Interviewer: How does a binder grip a surface where greasy side chains lie among carboxylates and the occasional positive charge? That is the problem this site on a CheW-like domain-containing protein from Negativicutes poses for a nanobody.

The target is: MAQESLKLVVFTMETDNMVYEYGIPIEQVYEIIRPGKTMKLPGMPSFMEGVTNLRGSIIPVIDLKKRFALGVTAPKDTTRIVVVEINHQKCGIIVDDVLEILLIPTADMEKTPAIAGGISPNYIIGLGKVDDRLVIALSMDNILTEKEETVLASVV

The starting nanobody is: QLQLVESGGGLVQAGGSMRLSCAASGTFDIKTMGWHRQAPGKQRELVARINGSHIQYDDSVKGRFTISRDNTKNTVYLQMNSLKVEDTAVYYCAALPRVPSNPFALQRYWGQGTQVTVSS

Co-folded model of the target and the binder:
């Protein structure tokens, strides 16, 4: 009865015409915005693109492709920032596209193999199989180390 | 391997209508198909997309353009009404089929594009 399904915000990361689908539990997502101007800050981790203004609040913005060592995001018409919470702090995640909100029954979630989509299983909740597509469900809780979380908190 | 064949472009007067179609070759089950456009001197932009049952439109075309799909033929259509000179662009069909050798990946395919010219 509890949690019969997982509701995911599905986004993509694309490299060399290959498109990988990921999902974030909707409970961790505050909103999805178009990229605005970001201010780069010296001395920040390479995956941090800078900070941006979200309705008067300054939030850090990270490039998830850089975080996973899958490349860098080149902005395009579908590029979005998914605003999430990491350790009680809002953070923008740059992604190549946001496709849909997908409901996956818990029974259709599978455990991942050791490596899925080129990323560590430490970030992965599981695999959702929908319409012959695999969606890698991620938890934002484990995306940053405690040290990295401290660094991002220092800029806001 | 996947080929996208676009048709229906051409010249039309402002306020007119035009319908584009794009057929995907093969037997692939393609969940995501759509249309992008590129006007002279501008970046390619998403116009409309069908991803399963979910439909997205760019704000500039909402209420004027309608995307639809015939899944039995893997064909996507773009009905463009109330056309404006600003809609002049090369329109590209796009599709994201599954990569057979990598179940975690989709591969983006583009058509060759069809010119739509809206005269005043």
């Amino acid at each position: 009865m509890a949690q019969e399904s997982l509701k995911l915000v599905v986004f993509t990361m694309e490299t060399d015409n290959m498109v990988y689908e990921y999902g974030i539990p909707i409970e961790q997502v505050y909103e999805i915005i178009r990229p605005g101007k970001t201010m780069k800050l010296p001395g920040m981790p390479s995956f941090m693109e800078g900070v941006t203004n979200l309705r008067g609040s300054i939030i850090p913005v990270i490039d998830l492709k850089k975080r996973f060592a899958l490349g860098v995001t080149a902005p395009k018409d579908t590029t979005r920032i998914v605003v999430v919470e990491i350790n009680h702090q809002k953070c923008g995640i740059i992604v190549d596209d946001v496709l849909e909100i997908l409901l996956i029954p818990t029974a259709d979630m599978e455990k991942t193999p050791a490596i899925a989509g080129g990323i560590s299983p430490n970030y992965i909740i599981g695999l959702g199989k929908v319409d012959d597509r695999l969606v890698i469900a991620l938890s934002m809780d484990n995306i940053l180390t405690e040290k990295e979380e401290t660094v991002l908190a220092s800029v806001v | 391997q996947l080929q996208l064949v676009e048709s229906g472009g051409g010249l039309v007067q402002a306020g007119g209508s035009m319908r584009l179609s794009c057929a995907a070759s093969g037997t692939f089950d393609i969940k995501t198909m759509g249309w992008h456009r590129q006007a002279p001197g501008k970046q390619r932009e998403l116009v409309a997309r069908i991803n399963g049952s979910h439909i997205q439109y760019d704000d500039s075309v909402k209420g004027r353009f309608t995307i639809s799909r015939d899944n039995t033929k893997n064909t996507v259509y773009l009905q463009m009404n109330s056309l404006k000179v600003e809609d002049t662009a090369v329109y590209y069909c796009a599709a994201l089929p599954r990569v057979p050798s990598n179940p975690f990946a989709l591969q983006r395919y583009w058509g060759q594009g069809t010119q739509v010219t809206v005269s005043s």

Designer: It has to cover the nonpolar patches while giving partners to the charges it buries. All structures and binding outcomes here are computed, and none is measured. Numbering is sequential along each chain, with no antibody scheme, and each variant is made from and compared with the best design so far, the incumbent.

Interviewer: The binder's Arg49, in CDR2, forms a salt bridge with target Asp97. Does Arg49Ser improve complementarity?

Designer: No, predicted binding worsens, and the start remains the incumbent. The variant has no reliable pose, but a short, neutral serine presumably cannot replace the charge pair.

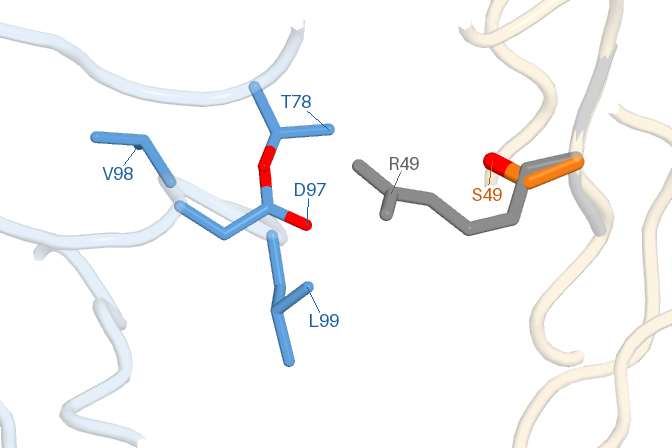
Arg49Ser overlaid on the earlier pose, with the old side chain gray, the new one orange and target residues, including Asp97, blue. Only one of the repeated predictions is pictured each time, with dashes for its possible hydrogen bonds; the text goes by what most predictions agree on, which may be fewer bonds.

Interviewer: Binder Asp29, in CDR1, lies near target Asp132. In CDR3, Leu106 makes a backbone hydrogen bond with target Val19 and rests against Glu21. Would Asp29Tyr/Leu106Asp make binding worse or better?

Designer: Far worse, by prediction, with uncertain placement. A carboxylate beside target Glu21 could be repelled, though the tyrosine may share the blame.

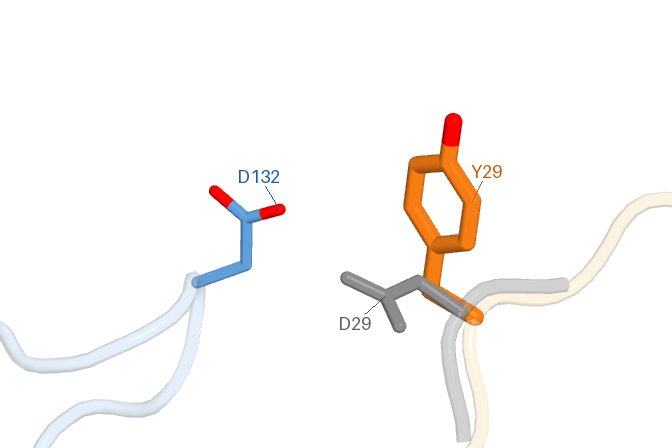
Asp29Tyr overlaid on the earlier pose beside target Asp132.

Interviewer: Arg49Gly/Arg98Thr changes the partner of target Asp97 and a CDR3 arginine that hydrogen-bonds to the backbone of target Asp132. Should it bind worse than the incumbent?

Designer: Yes, it is predicted to be far worse. No dependable pose emerges, perhaps because two polar anchors disappear together.

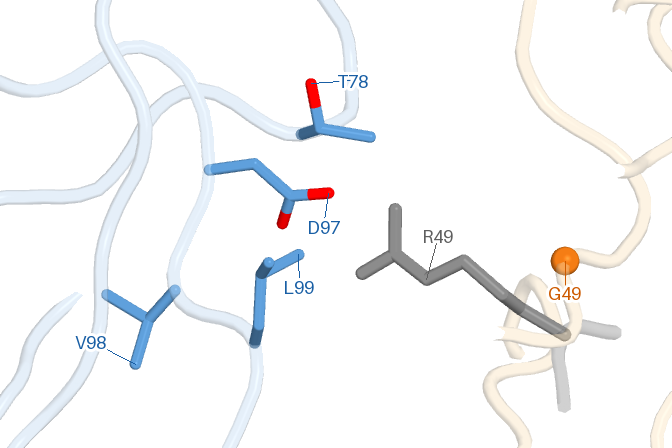
Arg49Gly with target Thr78, Asp97, Val98 and Leu99.

Interviewer: In CDR3, Phe104 nestles among target Tyr20, Ala116, Leu127, Leu134 and Ile136, while Gln107 grazes target Asn17 and Met18. Might Phe104Leu/Gln107Pro bind more poorly?

Designer: Yes, much poorer binding is expected, and the geometry is unresolved. Leucine is smaller and proline restricts the backbone, but this pair cannot separate those effects.

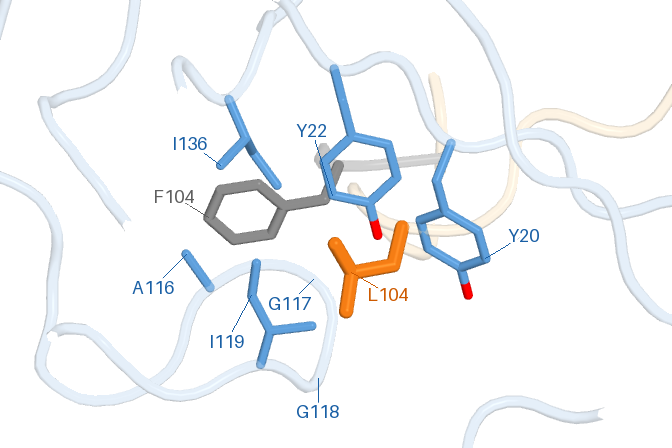
Phe104Leu overlaid on the earlier pose near target Tyr20, Ala116 and Ile136.

Interviewer: Arg108, in CDR3, pairs with target Glu14, bonds backbone to backbone with Asn17 and sits near Lys76. Does Arg108Lys leave affinity intact?

Designer: Yes, predicted affinity is about the same, so the incumbent stays. Lysine keeps the salt bridge and trades the Asn17 bond for packing against target Val19. Either positive side chain seems to serve.

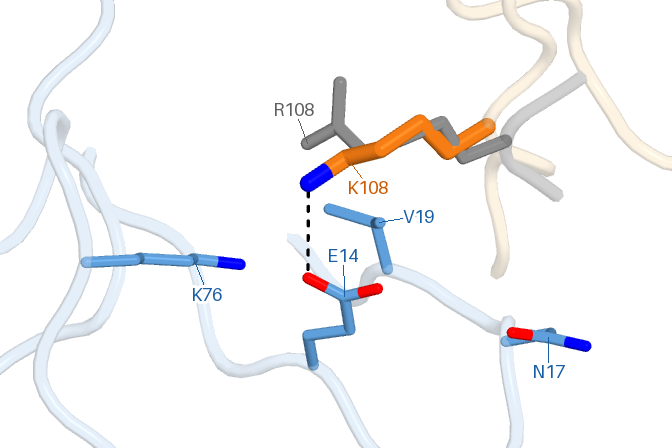
Arg108Lys with target Glu14, Asn17, Val19 and Lys76.

Interviewer: Pro103, in CDR3, leans on target Leu134. Is binding preserved, improved or reduced following Pro103Gly?

Designer: Sharply reduced in the prediction, without a trustworthy pose. Glycine probably both removes a nonpolar contact and loosens the loop that presents binder Phe104.

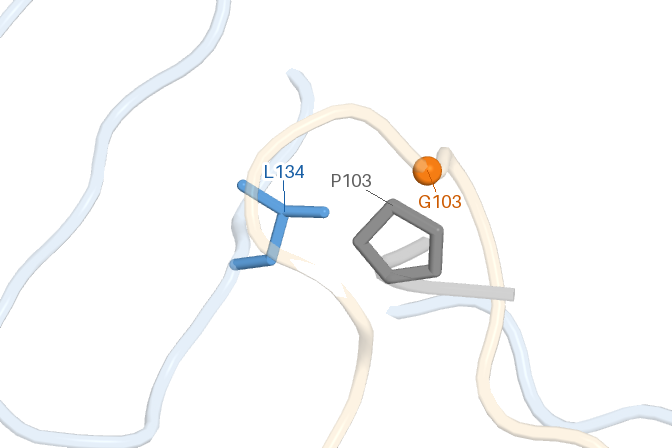
Pro103Gly with target Leu134.

Interviewer: Thr32, in CDR1, has no steady target contact, while Phe104 occupies the hydrophobic patch around target Leu127. Does Thr32Ile/Phe104Leu improve complementarity?

Designer: Yes, predicted binding improves, and this becomes the incumbent. Ile32 brushes target Leu99, Leu104 still meets target Tyr20, Leu127 and Leu134, and binder Lys31 gains a salt bridge with target Asp132. Neither replacement earns the credit alone. Still, leucine appears acceptable here, which casts suspicion on Gln107Pro in the earlier pair.

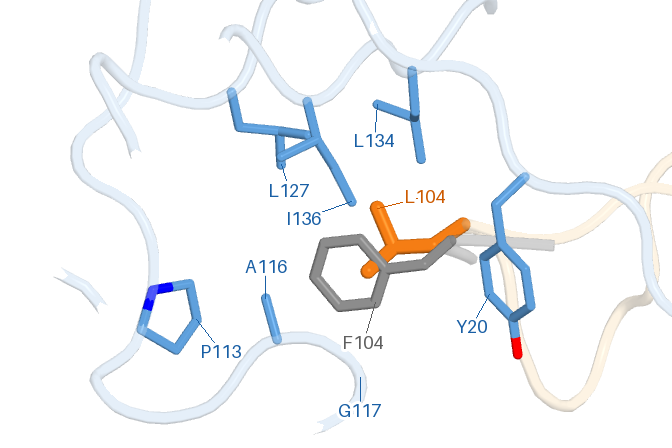
Phe104Leu with target Tyr20, Leu127 and Leu134.

Interviewer: Asn102, in CDR3, hydrogen-bonds to target Tyr20. Would Asn102Pro make the binder worse or better?

Designer: Far worse, as computed, and its position is unclear. Proline cannot donate a hydrogen bond and may also bend the loop unfavorably.

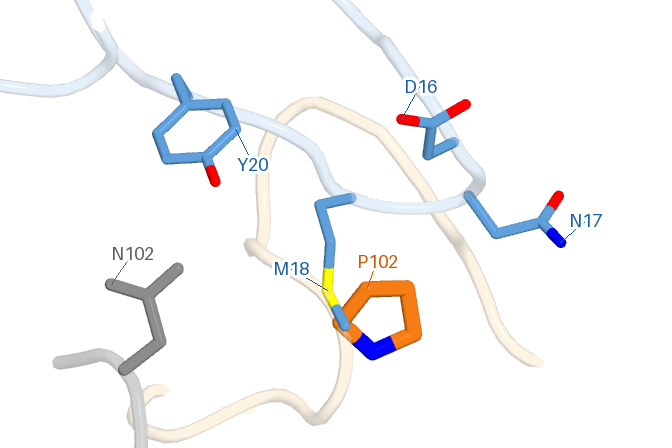
Asn102Pro overlaid on the earlier pose near target Met18 and Tyr20.

Interviewer: His54, in CDR2, bonds to the backbone of target Leu99 and touches Glu100, while binder Arg108 pairs with target Glu14. Should His54Phe/Arg108Lys bind worse than the incumbent?

Designer: Yes, it is modelled as worse. Phe54 keeps the Glu100 contact without the hydrogen bond, Lys108 keeps its bridge, and binder Asn102 and Leu104 lose target Tyr20. Since Arg108Lys alone is neutral in the starting design, losing histidine's polar ring is the likelier cause.

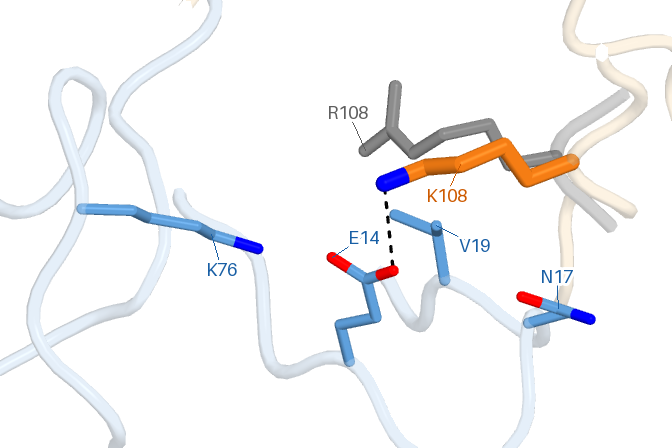
Arg108Lys beside target Glu14, Asn17, Val19 and Lys76.

Interviewer: Ala105, in CDR3, lies against target Met18 and Tyr20, and binder Arg49 still pairs with target Asp97. Might Arg49Ile/Ala105Trp bind more poorly?

Designer: Yes, far poorer binding is expected, with no settled pose. Isoleucine cannot make the salt bridge, and tryptophan may be too bulky for alanine's place.

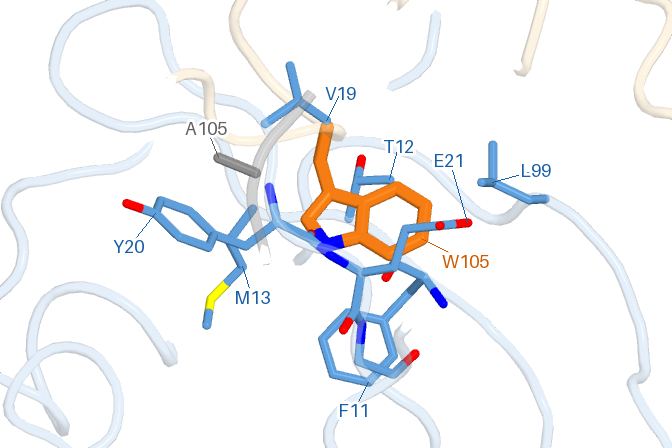
Ala105Trp overlaid on the earlier pose near target Val19, Tyr20 and Glu21.

Interviewer: In the incumbent's CDR1, Asp29 has no steady contact, and Lys31 forms a salt bridge with target Asp132. Does Asp29Ser/Lys31Gln leave affinity intact?

Designer: Predicted affinity actually increases, making this the incumbent. Ser29 has no lasting contact either, Gln31 skims target Asp131, Asp132 and Arg133, and binder Asn51 gains a hydrogen bond to target Glu21. Neutral side chains may suit a stretch of target that carries both charges.

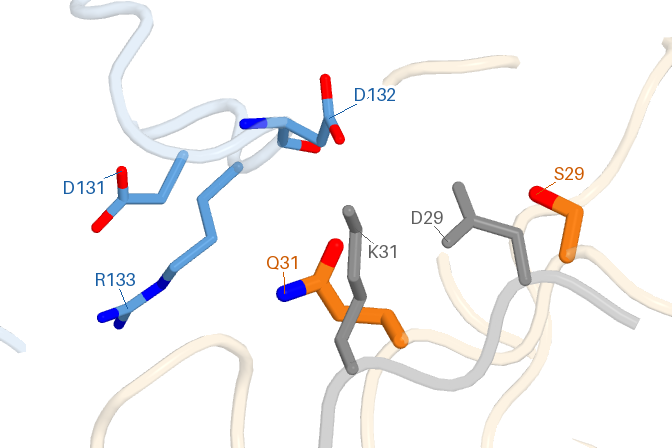
Asp29Ser/Lys31Gln with target Asp131, Asp132 and Arg133.

Interviewer: Gln31Tyr/Arg49Leu replaces that lightly touching glutamine and the partner of target Asp97. Is binding preserved, improved or reduced?

Designer: Greatly reduced, the prediction says, and the contacts cannot be assigned. Losing the salt bridge is a plausible cause, with tyrosine's share unknown.

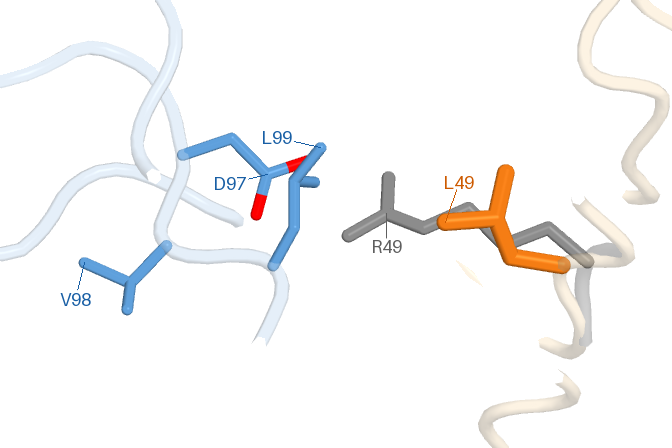
Arg49Leu overlaid on the earlier pose near target Asp97, Val98 and Leu99.

Interviewer: Does Gln31Lys alone improve complementarity where the glutamine skims target Asp131 through Arg133?

Designer: No, computed binding worsens greatly. Lys31 presses against target Arg133 without regaining the Asp132 bridge, and binder Asn51 switches from target Glu21 to Glu100. Repulsion between the two positive side chains is the likely cost.

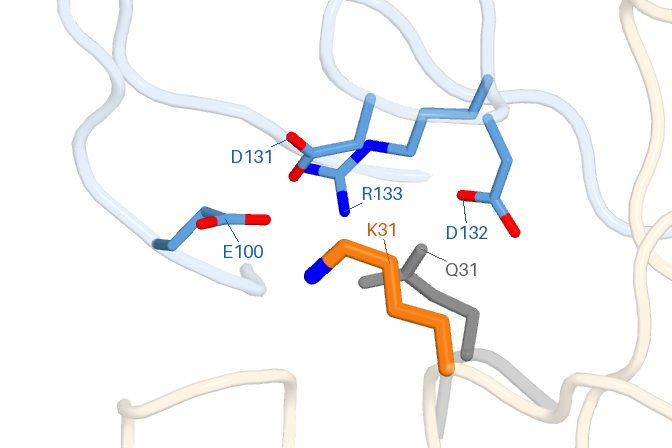
Gln31Lys near target Glu100, Asp132 and Arg133, with the old binder overlaid on the new pose.

Interviewer: Binder Ser29 touches nothing on the target consistently. Would Ser29Asp make binding worse or better?

Designer: Far worse, by prediction, with no reliable pose. Direct contacts do not explain it. Longer-range repulsion is possible, since Asp29 lies near target Asp132 in the starting design.

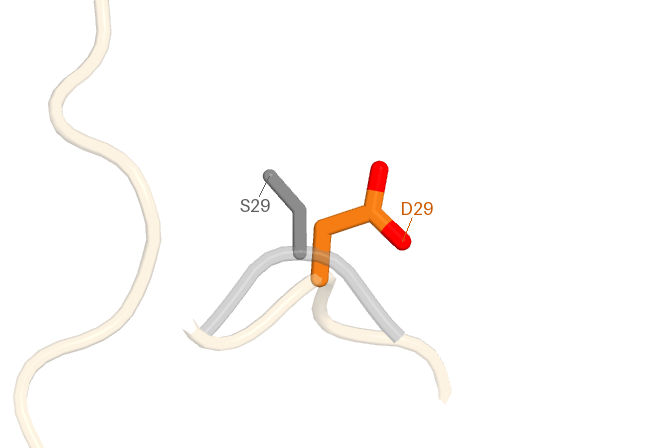
Ser29Asp overlaid on the earlier pose, with no target residue close enough to draw.

Interviewer: Ser53, in CDR2, hydrogen-bonds to target Asp131, as binder Asn102 does to target Tyr20. Should Ser53Arg/Asn102Phe bind worse than the incumbent?

Designer: Yes, it is predicted to be far worse, and its placement is doubtful. Two small polar residues become bulky ones, so lost hydrogen bonds or crowding at either position could be responsible.

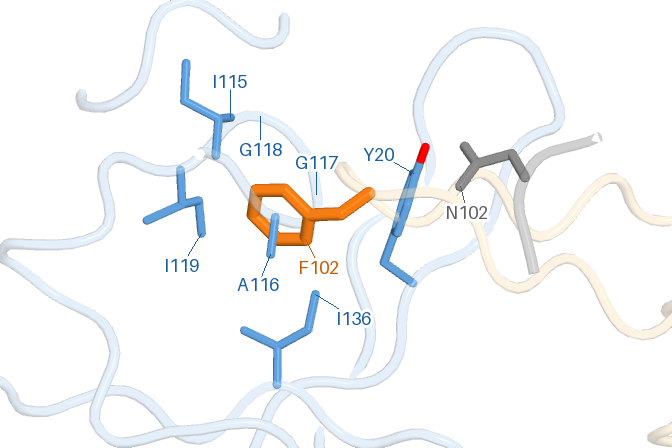
Asn102Phe overlaid on the earlier pose near target Tyr20, Ala116 and Ile136.

Interviewer: Binder Arg49 and Arg108 pair with target Asp97 and Glu14, respectively. Might Arg49His/Arg108Gly bind more poorly?

Designer: Yes, much poorer binding is expected, without a clear pose. Histidine is shorter and mostly neutral, and glycine has no side chain, so both bridges probably go.

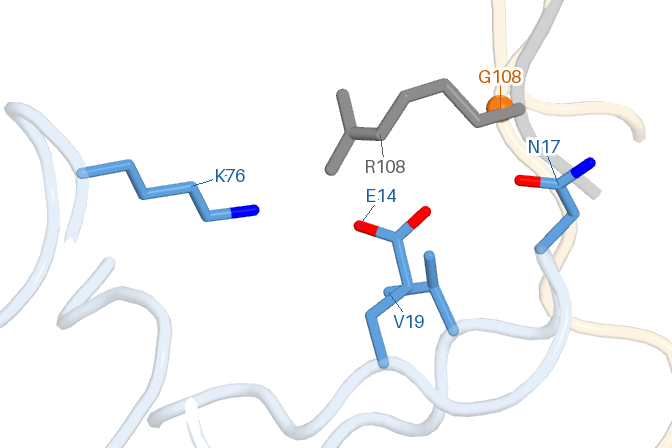
Arg108Gly overlaid on the earlier pose near target Glu14, Asn17 and Lys76.

Interviewer: Asn51, in CDR2, hydrogen-bonds to target Glu21 and lies against Arg133. Does Asn51Ile leave affinity intact?

Designer: Predicted affinity rises, and this becomes the incumbent. Ile51 packs against target Leu99 and Arg133, and binder Gln56 gains a hydrogen bond to the Leu99 backbone. Together these seem to outweigh the lost bond to Glu21, which water may readily replace.

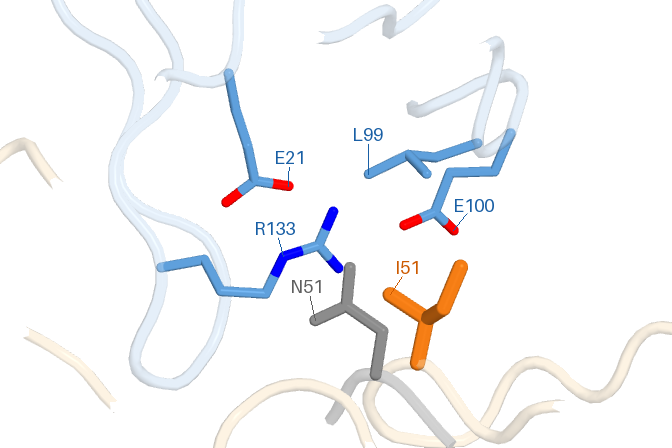
Asn51Ile with target Glu21, Leu99, Glu100 and Arg133.

Interviewer: Which design ranks best overall?

Designer: The one carrying Asp29Ser/Lys31Gln/Thr32Ile/Asn51Ile/Phe104Leu. It is predicted to bind far better than the start, with a confidently modelled interface.

Its sequence is: QLQLVESGGGLVQAGGSMRLSCAASGTFSIQIMGWHRQAPGKQRELVARIIGSHIQYDDSVKGRFTISRDNTKNTVYLQMNSLKVEDTAVYYCAALPRVPSNPLALQRYWGQGTQVTVSS

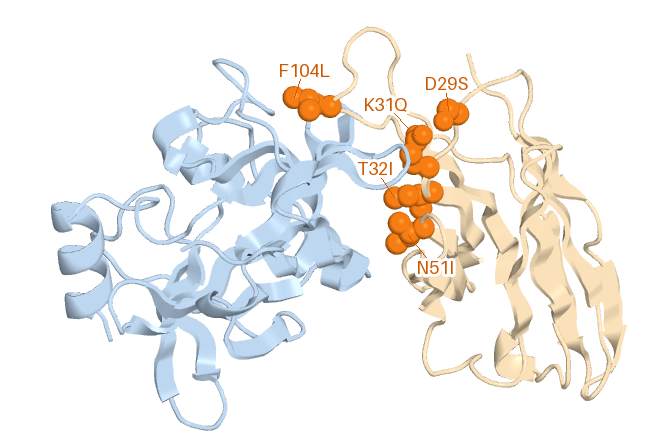
The final complex, with the target pale blue, the binder pale orange and side chains that differ from the start as orange spheres.

Interviewer: So what does this target want from a binder?

Designer: The predictions favor two positive anchors: arginine at binder position 49 for target Asp97, and arginine or lysine at 108 for target Glu14. In CDR3 they favor modest nonpolar side chains, with Pro103, Leu104 and Ala105 covering the target's Met18, Tyr20, Leu127 and Leu134. Binder Asn102 and the Leu106 backbone add hydrogen bonds. In CDR2 they favor isoleucine at 51 against target Leu99, and probably histidine at 54. In CDR1, neutral serine at 29 and glutamine at 31 fare best.

They argue against aspartate at 29, lysine at 31, proline at 102, glycine at 103 and giving up Arg49. Bulk at 105, a negative charge at 106 and proline at 107 are also suspect, though each appears only alongside another replacement.